# Fitting a helical minibinder to Pseudomonas PknB

A phenylalanine projects from a helix of the Pseudomonas protein PknB, and side chains from two helices of a 92-residue minibinder gather around its ring. All structures and binding outcomes here are predictions from modelled complexes, not measurements.

Target sequence: MSSTGKPPRLLGGRYHLEYVLGKGGMGVVYRARDLLHEQLGEACSPVALKLLGEPFAQCPDAHVLLFSEFALARSLRHPRVVRMFSFEVDTQSQIAFFTMEWLQGLTLDRLLLECPDGLPWRELQPMALQLLDALGYTHQQNVLHGDVKPANVMVGQEGVCLFDFGLGCAQAQVASLSSLSRSRFNAWTPAYAAPELREGGALSAAADVYGVACIIYELAHGKRLGKHAPMDRLTCPRQLPRRCWSALRVALATDPQQRTITVAELGRAMSCKRPRWYL

Starting binder: DDDDDDDDDDIRDYARLIAENILRLLFGLDDDDDDDDDDDDPSDRDKDSEYKRKLLRQLDDVYERDASPDDEELRRIYKRFKDFVQRRLERN

The predicted pose of the binder on its target:
């Protein structure tokens, strides 16, 4: 029950919870079966189901954030962006939750552990272009992701998929983090936050550009950057064409006023062919 | 005063602080802080009442910003969810 912190096995009279897929931020994500669709003749109807973890389940603010994540991402329709299905409240257990596409594969942070020397350009380029396409689409819909990092990118047989819009917001809305919680918030925030966000600055499209640029650099270099990486001292990774590095260096600028490249412009720069020889 | 009970209350307070900061980050509603050199300590009930009103406005803003006029399913979800949030606010 609520005292144990575990949800019941059946939510909303419809979703049978199977096992935890992940925990992070304020939420817990389960793999679940949609029993209604199974009664309608579908052989297997797995979904991912997100609800609040125990300390946040008692916070009304966290419930508004759960709904905000669903509502923000519900309208996004892109093959490289997770699809949201429904938001429900189980009145018996008093649990609010939403369902979304079950993504299969390996998160990019897990993939990076397997590739200490980076990825060759032939593998890196399609992943970078797919991610930039997903994020560019998101920005075209006036949505900022707010938490672009390898752990929020799934890599599967069909390519990459961007997920977890829990820190996302509409582009027309920008606010800064309170200095009161900066040190404790930094303990929970990803290492891929733009420097201005770590200093309490406002979320912007440039912050998403920085996050995706860090991902692309790490895919090419193989070593994780870490939150204290000296960005002005980075050199061009061996795997990366020089034109792509020129654009990526702009995207990695610590000053958001000098980070003048958009996701779309970075995507165009990353579309170059390797000029060494004809394949 | 059991250490376990104190730890649980501290964890809930920290969780609420994180959620409030993220809501302020996402929606920019800092101008509703009544921190004007008011009488030294407004009562806890007055602050709780203002907090509850502010949160429900934020919820309405989220819904109205993302709802389409034709989305009857989202409207029904929102009504149930708002009721759920109101009940949790009254228990606190």
């Amino acid at each position: 029950m609520s005292s144990t912190g575990k949800p019941p096995r059946l939510l909303g009279g419809r979703y049978h919870l199977e096992y935890v897929l992940g925990k992070g931020g304020m939420g817990v994500v389960y793999r679940a079966r949609d029993l209604l669709h199974e009664q309608l003749g579908e052989a297997c109807s797995p979904v991912a189901l997100k609800l609040l973890g125990e300390p946040f389940a008692q916070c009304p603010d966290a419930h508004v954030l759960l709904f905000s994540e669903f509502a923000l991402a519900r309208s996004l329709r892109h093959p490289r962006v997770v699809r949201m299905f429904s938001f429900e409240v189980d009145t018996q257990s008093q649990i609010a939750f939403f369902t979304m596409e079950w993504l299969q594969g390996l998160t990019l942070d897990r993939l990076l552990l397997e590739c200490p020397d980076g990825l060759p350009w032939r593998e890196l380029q399609p992943m970078a272009l797919q991610l930039l396409d997903a994020l560019g689409y998101t920005h075209q819909q006036n949505v900022l992701h707010g938490d672009v990092k390898p752990a929020n990118v799934m890599v599967g047989q069909e390519g990459v998929c961007l997920f977890d819009f829990g820190l996302g917001c509409a582009q027309a809305q920008v606010a800064s983090l309170s200095s009161l919680s900066r040190s404790r918030f930094n303990a929970w925030t990803p290492a891929y936050a733009a420097p201005e966000l770590r200093e309490g600055g406002a979320l912007s499209a440039a912050a998403d550009v920085y996050g995706v640029a860090c991902i692309i650099y790490e895919l090419a270099h193989g070593k994780r950057l870490g939150k204290h990486a000296p960005m002005d001292r980075l050199t061009c990774p061996r795997q990366l064409p020089r034109r792509c590095w020129s654009a990526l260096r702009v995207a990695l600028a610590t000053d958001p006023q000098q980070r003048t490249i958009t996701v779309a412009e970075l995507g165009r720069a990353m579309s170059c062919k390797r000029p060494r020889w004809y394949l | 005063d059991d250490d376990d009970d104190d730890d649980d209350d501290d964890i809930r307070d920290y969780a609420r602080l994180i959620a409030e900061n993220i809501l302020r980050l996402l929606f920019g509603l800092d101008d509703d802080d009544d921190d004007d050199d008011d009488d030294d300590d407004p009562s806890d009930r007055d602050k709780d009442s203002e907090y509850k009103r502010k949160l429900l406005r934020q919820l309405d803003d989220v819904y109205e910003r993302d709802a389409s006029p034709d989305d009857e399913e989202l409207r029904r979800i929102y009504k149930r969810f708002k009721d759920f949030v109101q009940r949790r606010l009254e228990r606190n």

That ring is target F67, surrounded by binder L59 and V62 from helix 2 and L74, Y78 and F81 from helix 3. Binder helix 1 covers target F56, L65 and L167, while binder D71 forms a salt bridge with target R74. Each candidate is made from the running best, initially this starting design.

## L17→I + L59→Y

The L17→I + L59→Y variant, modelled with the target, is seemingly a far weaker binder. Binder L17 in helix 1 has no steady contact, whereas L59 rests against target V64 and F67. Tyrosine may be too bulky or polar there, but the candidate has no reliable placement to confirm this.

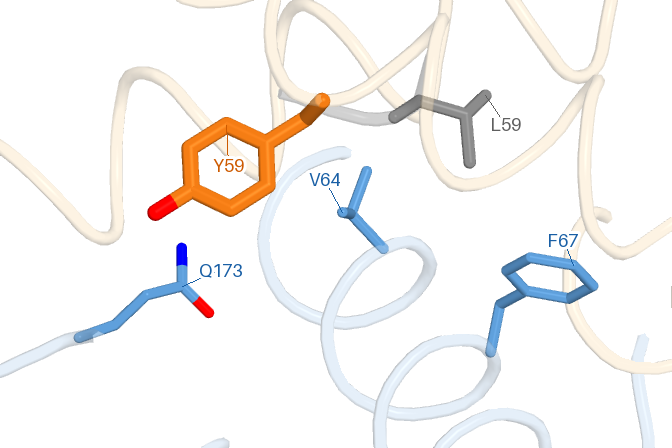
L59→Y overlaid on the earlier pose, with the old side chain gray, the new one orange, and target V64, F67 and Q173 blue. Dashes in these pictures mark polar contacts in a single prediction; some don't hold up in repeat predictions, and the text doesn't count them.

## I22→F + D71→P

The predicted effect of I22→F + D71→P on binding is a large reduction. Binder I22 in helix 1 meets target L65 and L167, and loop residue D71 pairs with target R74. Proline removes that charge and constrains the backbone, while phenylalanine adds bulk. The new complex is too uncertain to show which matters.

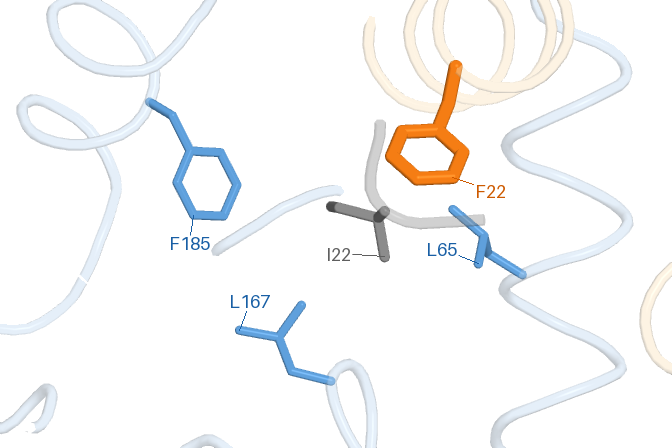
I22→F overlaid on the earlier pose, near target L65, L167 and F185.

## Y14→E + Y78→K

Y14→E + Y78→K is predicted to be strongly unfavorable for binding. Binder Y14 in helix 1 grazes target F185, and Y78 lies against target F67. No dependable arrangement emerges, plausibly because charged side chains replace rings beside nonpolar surfaces.

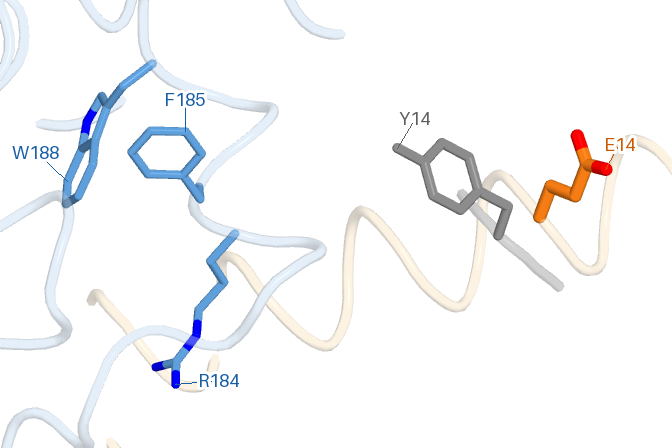
Y14→E with target R184, F185 and W188.

## D71→Q + F81→V

The modelled D71→Q + F81→V variant appears to bind far more weakly. Binder F81 occupies a pocket formed by target H63, F67, F87, V89 and A96. Valine probably underfills it, and neutral glutamine cannot keep the salt bridge to target R74. The new contacts remain unresolved.

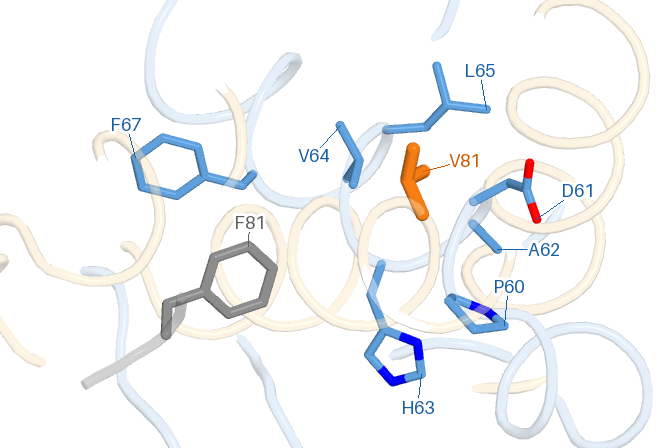
F81→V overlaid on the earlier pose, near target H63, V64 and F67.

## D66→K + F81→N

Judged against the running best, D66→K + F81→N greatly reduces predicted binding. Lysine reverses a helix 2 charge beside target A71, and asparagine offers a small polar amide to the pocket that held binder F81. Losing the ring seems the likelier cause, though the candidate cannot be placed reliably.

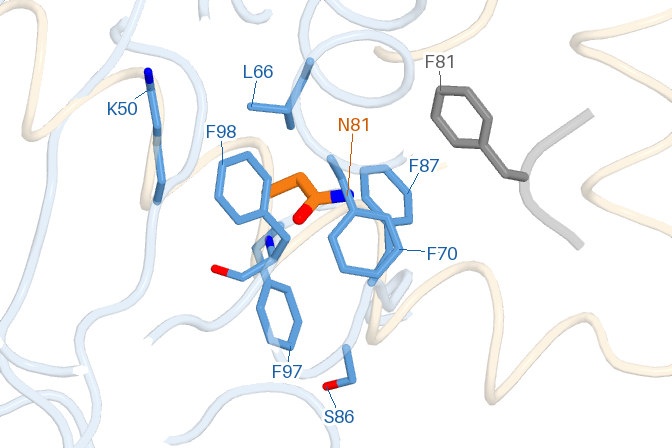
F81→N overlaid on the earlier pose, near target F70, F87 and F97.

## R45→A + E64→R

R45→A + E64→R is predicted to be favorable for binding. Neither helix 2 position touches the target consistently, before or after, so contacts do not explain the gain. Helix stability or charge distribution might. Both substitutions enter the running best.

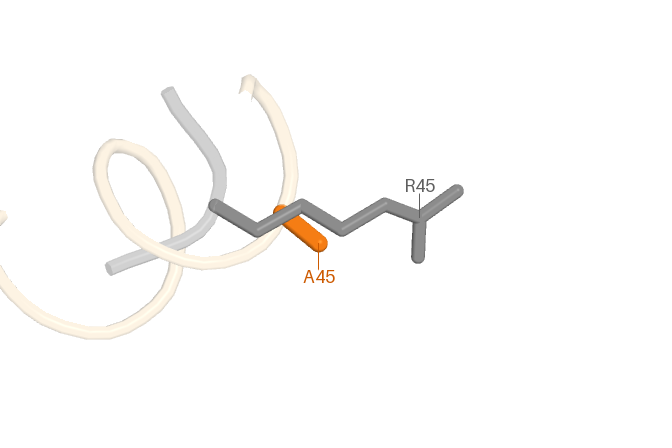
R45→A, with no target residue close enough to draw.

## V62→R + R65→Q

In the modelled complex, V62→R + R65→Q seemingly makes a much weaker binder. Binder V62 sits against target F67 and S68, while R65 hydrogen-bonds to target S68 and lies along L72, A170 and Q173. Arginine may crowd the valine site, and the shorter glutamine may miss those partners. No clear binding mode results.

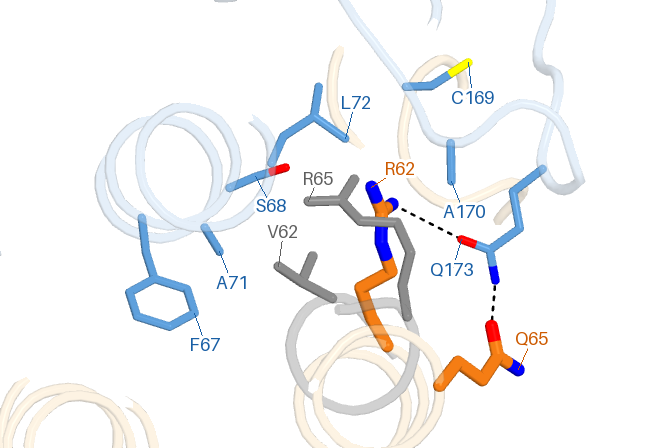
V62→R + R65→Q with target F67, S68, L72 and Q173.

## D6→Y + L74→M

The computed effect of D6→Y + L74→M on binding is an improvement. Binder loop position 6, previously without a steady partner, now lays a tyrosine against target L180 and S183. In helix 3, flexible methionine keeps leucine's contacts with target F67 and R74 and also reaches F70.

The binder shifts, bringing its I11 and Y14 onto target F56 as its I18 leaves that ring. Broader nonpolar coverage may explain the gain, although neither substitution is tested alone. Both are carried forward.

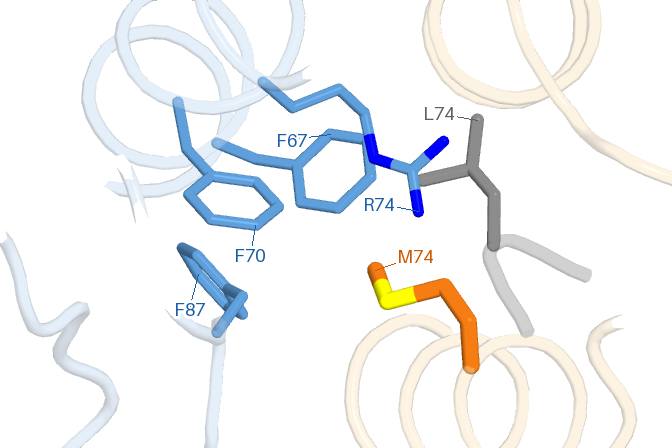
L74→M with target F67, F70, R74 and F87.

## D66→S + Y78→V

D66→S + Y78→V is expected to be very unfavorable for binding. Serine gives up the aspartate's faint contacts with target A71, R74 and S75. Valine still touches target F67, but the binder moves and its Y6 leaves target L180 and S183. The larger side chain at 78 may help set the overall orientation.

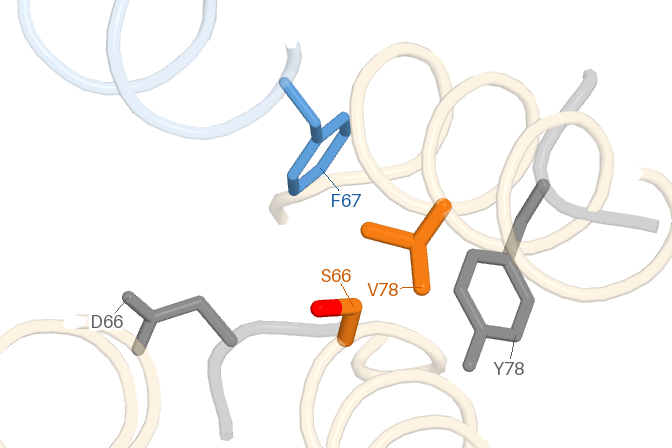
D66→S + Y78→V near target F67, with the old binder overlaid on the new pose.

## Y63→F + F81→A

The Y63→F + F81→A variant is modelled as a far weaker binder. Binder Y63, in helix 2 against target F67, loses only a hydroxyl, whereas F81 loses its entire pocket-filling ring. An empty pocket is the natural inference, although the new geometry is uncertain.

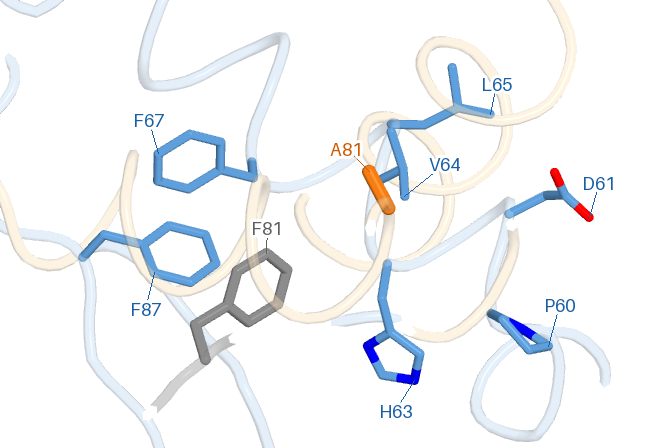
F81→A overlaid on the earlier pose, near target H63, F67 and F87.

## L17→R + Y63→R

The effect of L17→R + Y63→R is a steep fall in predicted binding. In the running best, binder L17 contacts target L177 and binder Y63 contacts target F67. Charges are costly to bury against such nonpolar partners, which may be why no convincing complex forms.

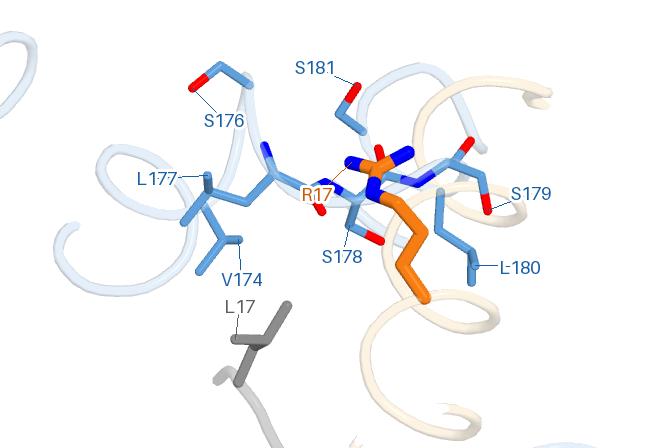
L17→R overlaid on the earlier pose, near target V174, L177 and L180.

## I22→M + F81→Q

I22→M + F81→Q is computed to be highly unfavorable for binding. Methionine preserves the nonpolar character of binder I22, which meets target L65, L167 and A170. Glutamine makes binder position 81 polar. The new contacts are undetermined, but the result again suggests that this pocket needs a large hydrophobic group.

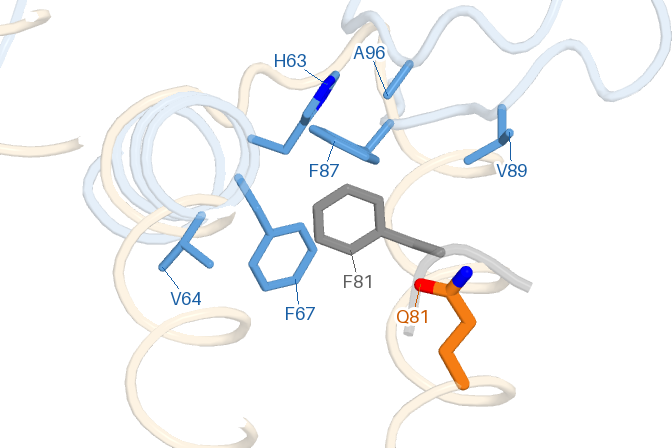
F81→Q overlaid on the earlier pose, near target H63, F67, F87, V89 and A96.

## Y6→E + Y78→F

Modelled with the target, the Y6→E + Y78→F variant looks a much weaker binder. Glutamate loses the loop's hold on target L180 and S183, while phenylalanine stays against target F67. The binder shifts, and its Y14 loses hydrogen bonds to target Q171 and the F185 backbone. Either the loop contact or the hydroxyl at 78 could matter.

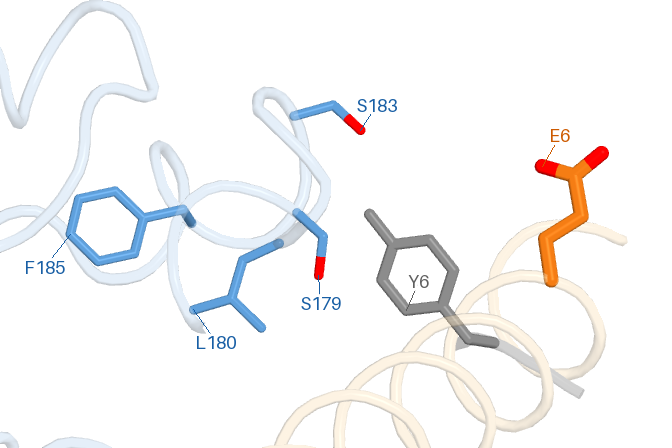
Y6→E with target S179, L180, S183 and F185.

## D10→T + A67→V

The predicted effect of D10→T + A67→V on binding is a reduction. In helix 1, threonine settles against target L180, which aspartate only brushed, while binder loop position 67 still lacks a steady partner. Binder Y14 gains target F185 but loses target M26 and its hydrogen bond to Q171, possibly a poor exchange.

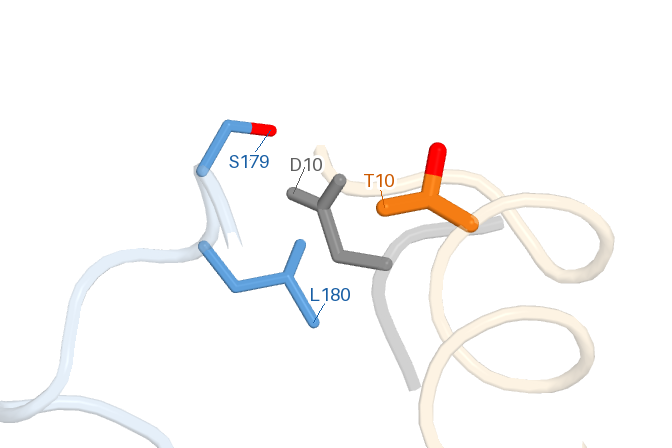
D10→T with target S179 and L180.

## A19→G + R88→E

A19→G + R88→E is predicted to be markedly unfavorable for binding. Binder A19 fits against target D61 and L65, and R88 in helix 3 hydrogen-bonds to the target Q94 backbone. The candidate sits differently, with glycine just grazing target F56 and glutamate just grazing Q94. Glycine may loosen helix 1, and glutamate cannot replace arginine as a hydrogen-bond donor.

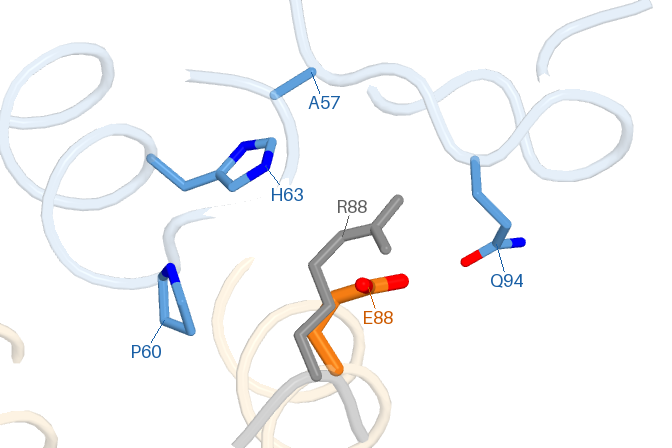
R88→E with target A57, P60, H63 and Q94.

## I18→M + I22→F

The I18→M + I22→F variant, modelled in complex, is seemingly a stronger binder. Methionine retains isoleucine's target partners M26, L65, A170, Q171 and V174. Phenylalanine keeps target L65, L167 and A170 and adds S68, E69, L72 and G166, apparently filling the groove under helix 1 more completely. Binder Y14 trades its hydrogen bond to target Q171 for one to N186.

Both substitutions join the running best. The earlier loss with I22→F + D71→P may therefore reflect the proline, although the surrounding sequence also differs.

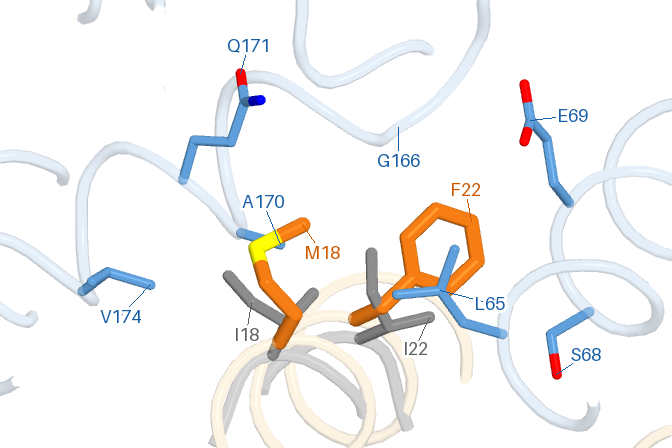
I18→M + I22→F with target L65, S68, E69, G166 and A170.

## N21→E + L25→S

Against the running best, N21→E + L25→S brings a large reduction in computed binding. In helix 1, N21 meets target A170 and Q173, and L25 meets target C169, Q173 and L203. Glutamate holds no steady contact, and serine only skims target S176. The binder shifts and its I11 leaves target P55 and F56, suggesting that these positions help seat the whole helix.

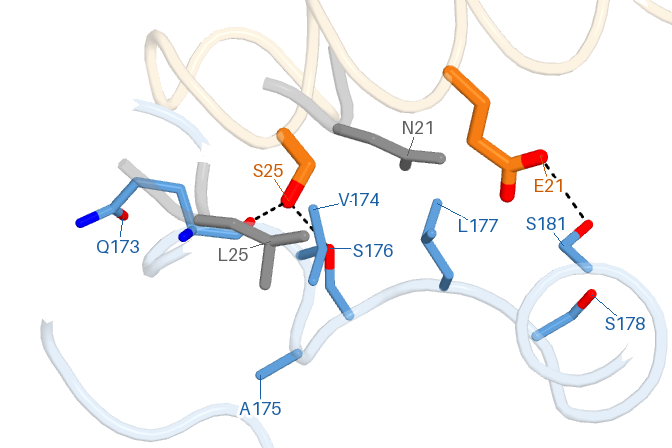
N21→E + L25→S near target Q173, S176 and L177, with the old binder overlaid on the new pose.

## The resulting design

The overall best carries D6→Y + I18→M + I22→F + R45→A + E64→R + L74→M. It is predicted to bind far better than the start, with a confidently modelled interface.

Final binder: DDDDDYDDDDIRDYARLMAENFLRLLFGLDDDDDDDDDDDDPSDADKDSEYKRKLLRQLDDVYRRDASPDDEEMRRIYKRFKDFVQRRLERN

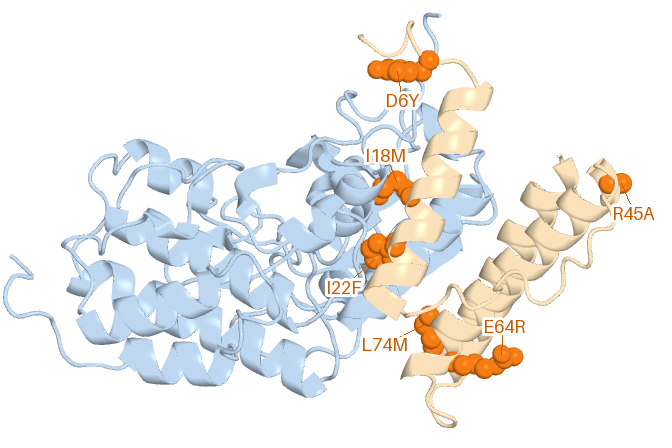
The final complex, with the target pale blue, the binder pale orange and the substituted side chains as orange spheres.

## What PknB wants from a binder

The predictions favor a hydrophobic collar around target F67, made of binder L59, V62, Y63, M74 and Y78. Beside it they favor an aromatic ring at binder 81, whose every replacement accompanies a large loss, though always alongside another substitution.

Along binder helix 1, they favor methionine at 18 together with phenylalanine at 22, and leucines at 17 and 25 against nonpolar target surface. Binder Y14 contributes both a ring and hydrogen bonds, and the best designs carry tyrosine at 6. Polar contacts complete the interface: binder D71 with target R74, binder R16 and Y51 with target D61, and binder R88 with the target backbone.

As far as paired substitutions can show, the predictions disfavor shrinking binder positions 19, 25, 78 or 81, introducing charge at 14, 17, 21, 62 or 63, and removing the acid at 71 or the hydrogen-bond donor at 88.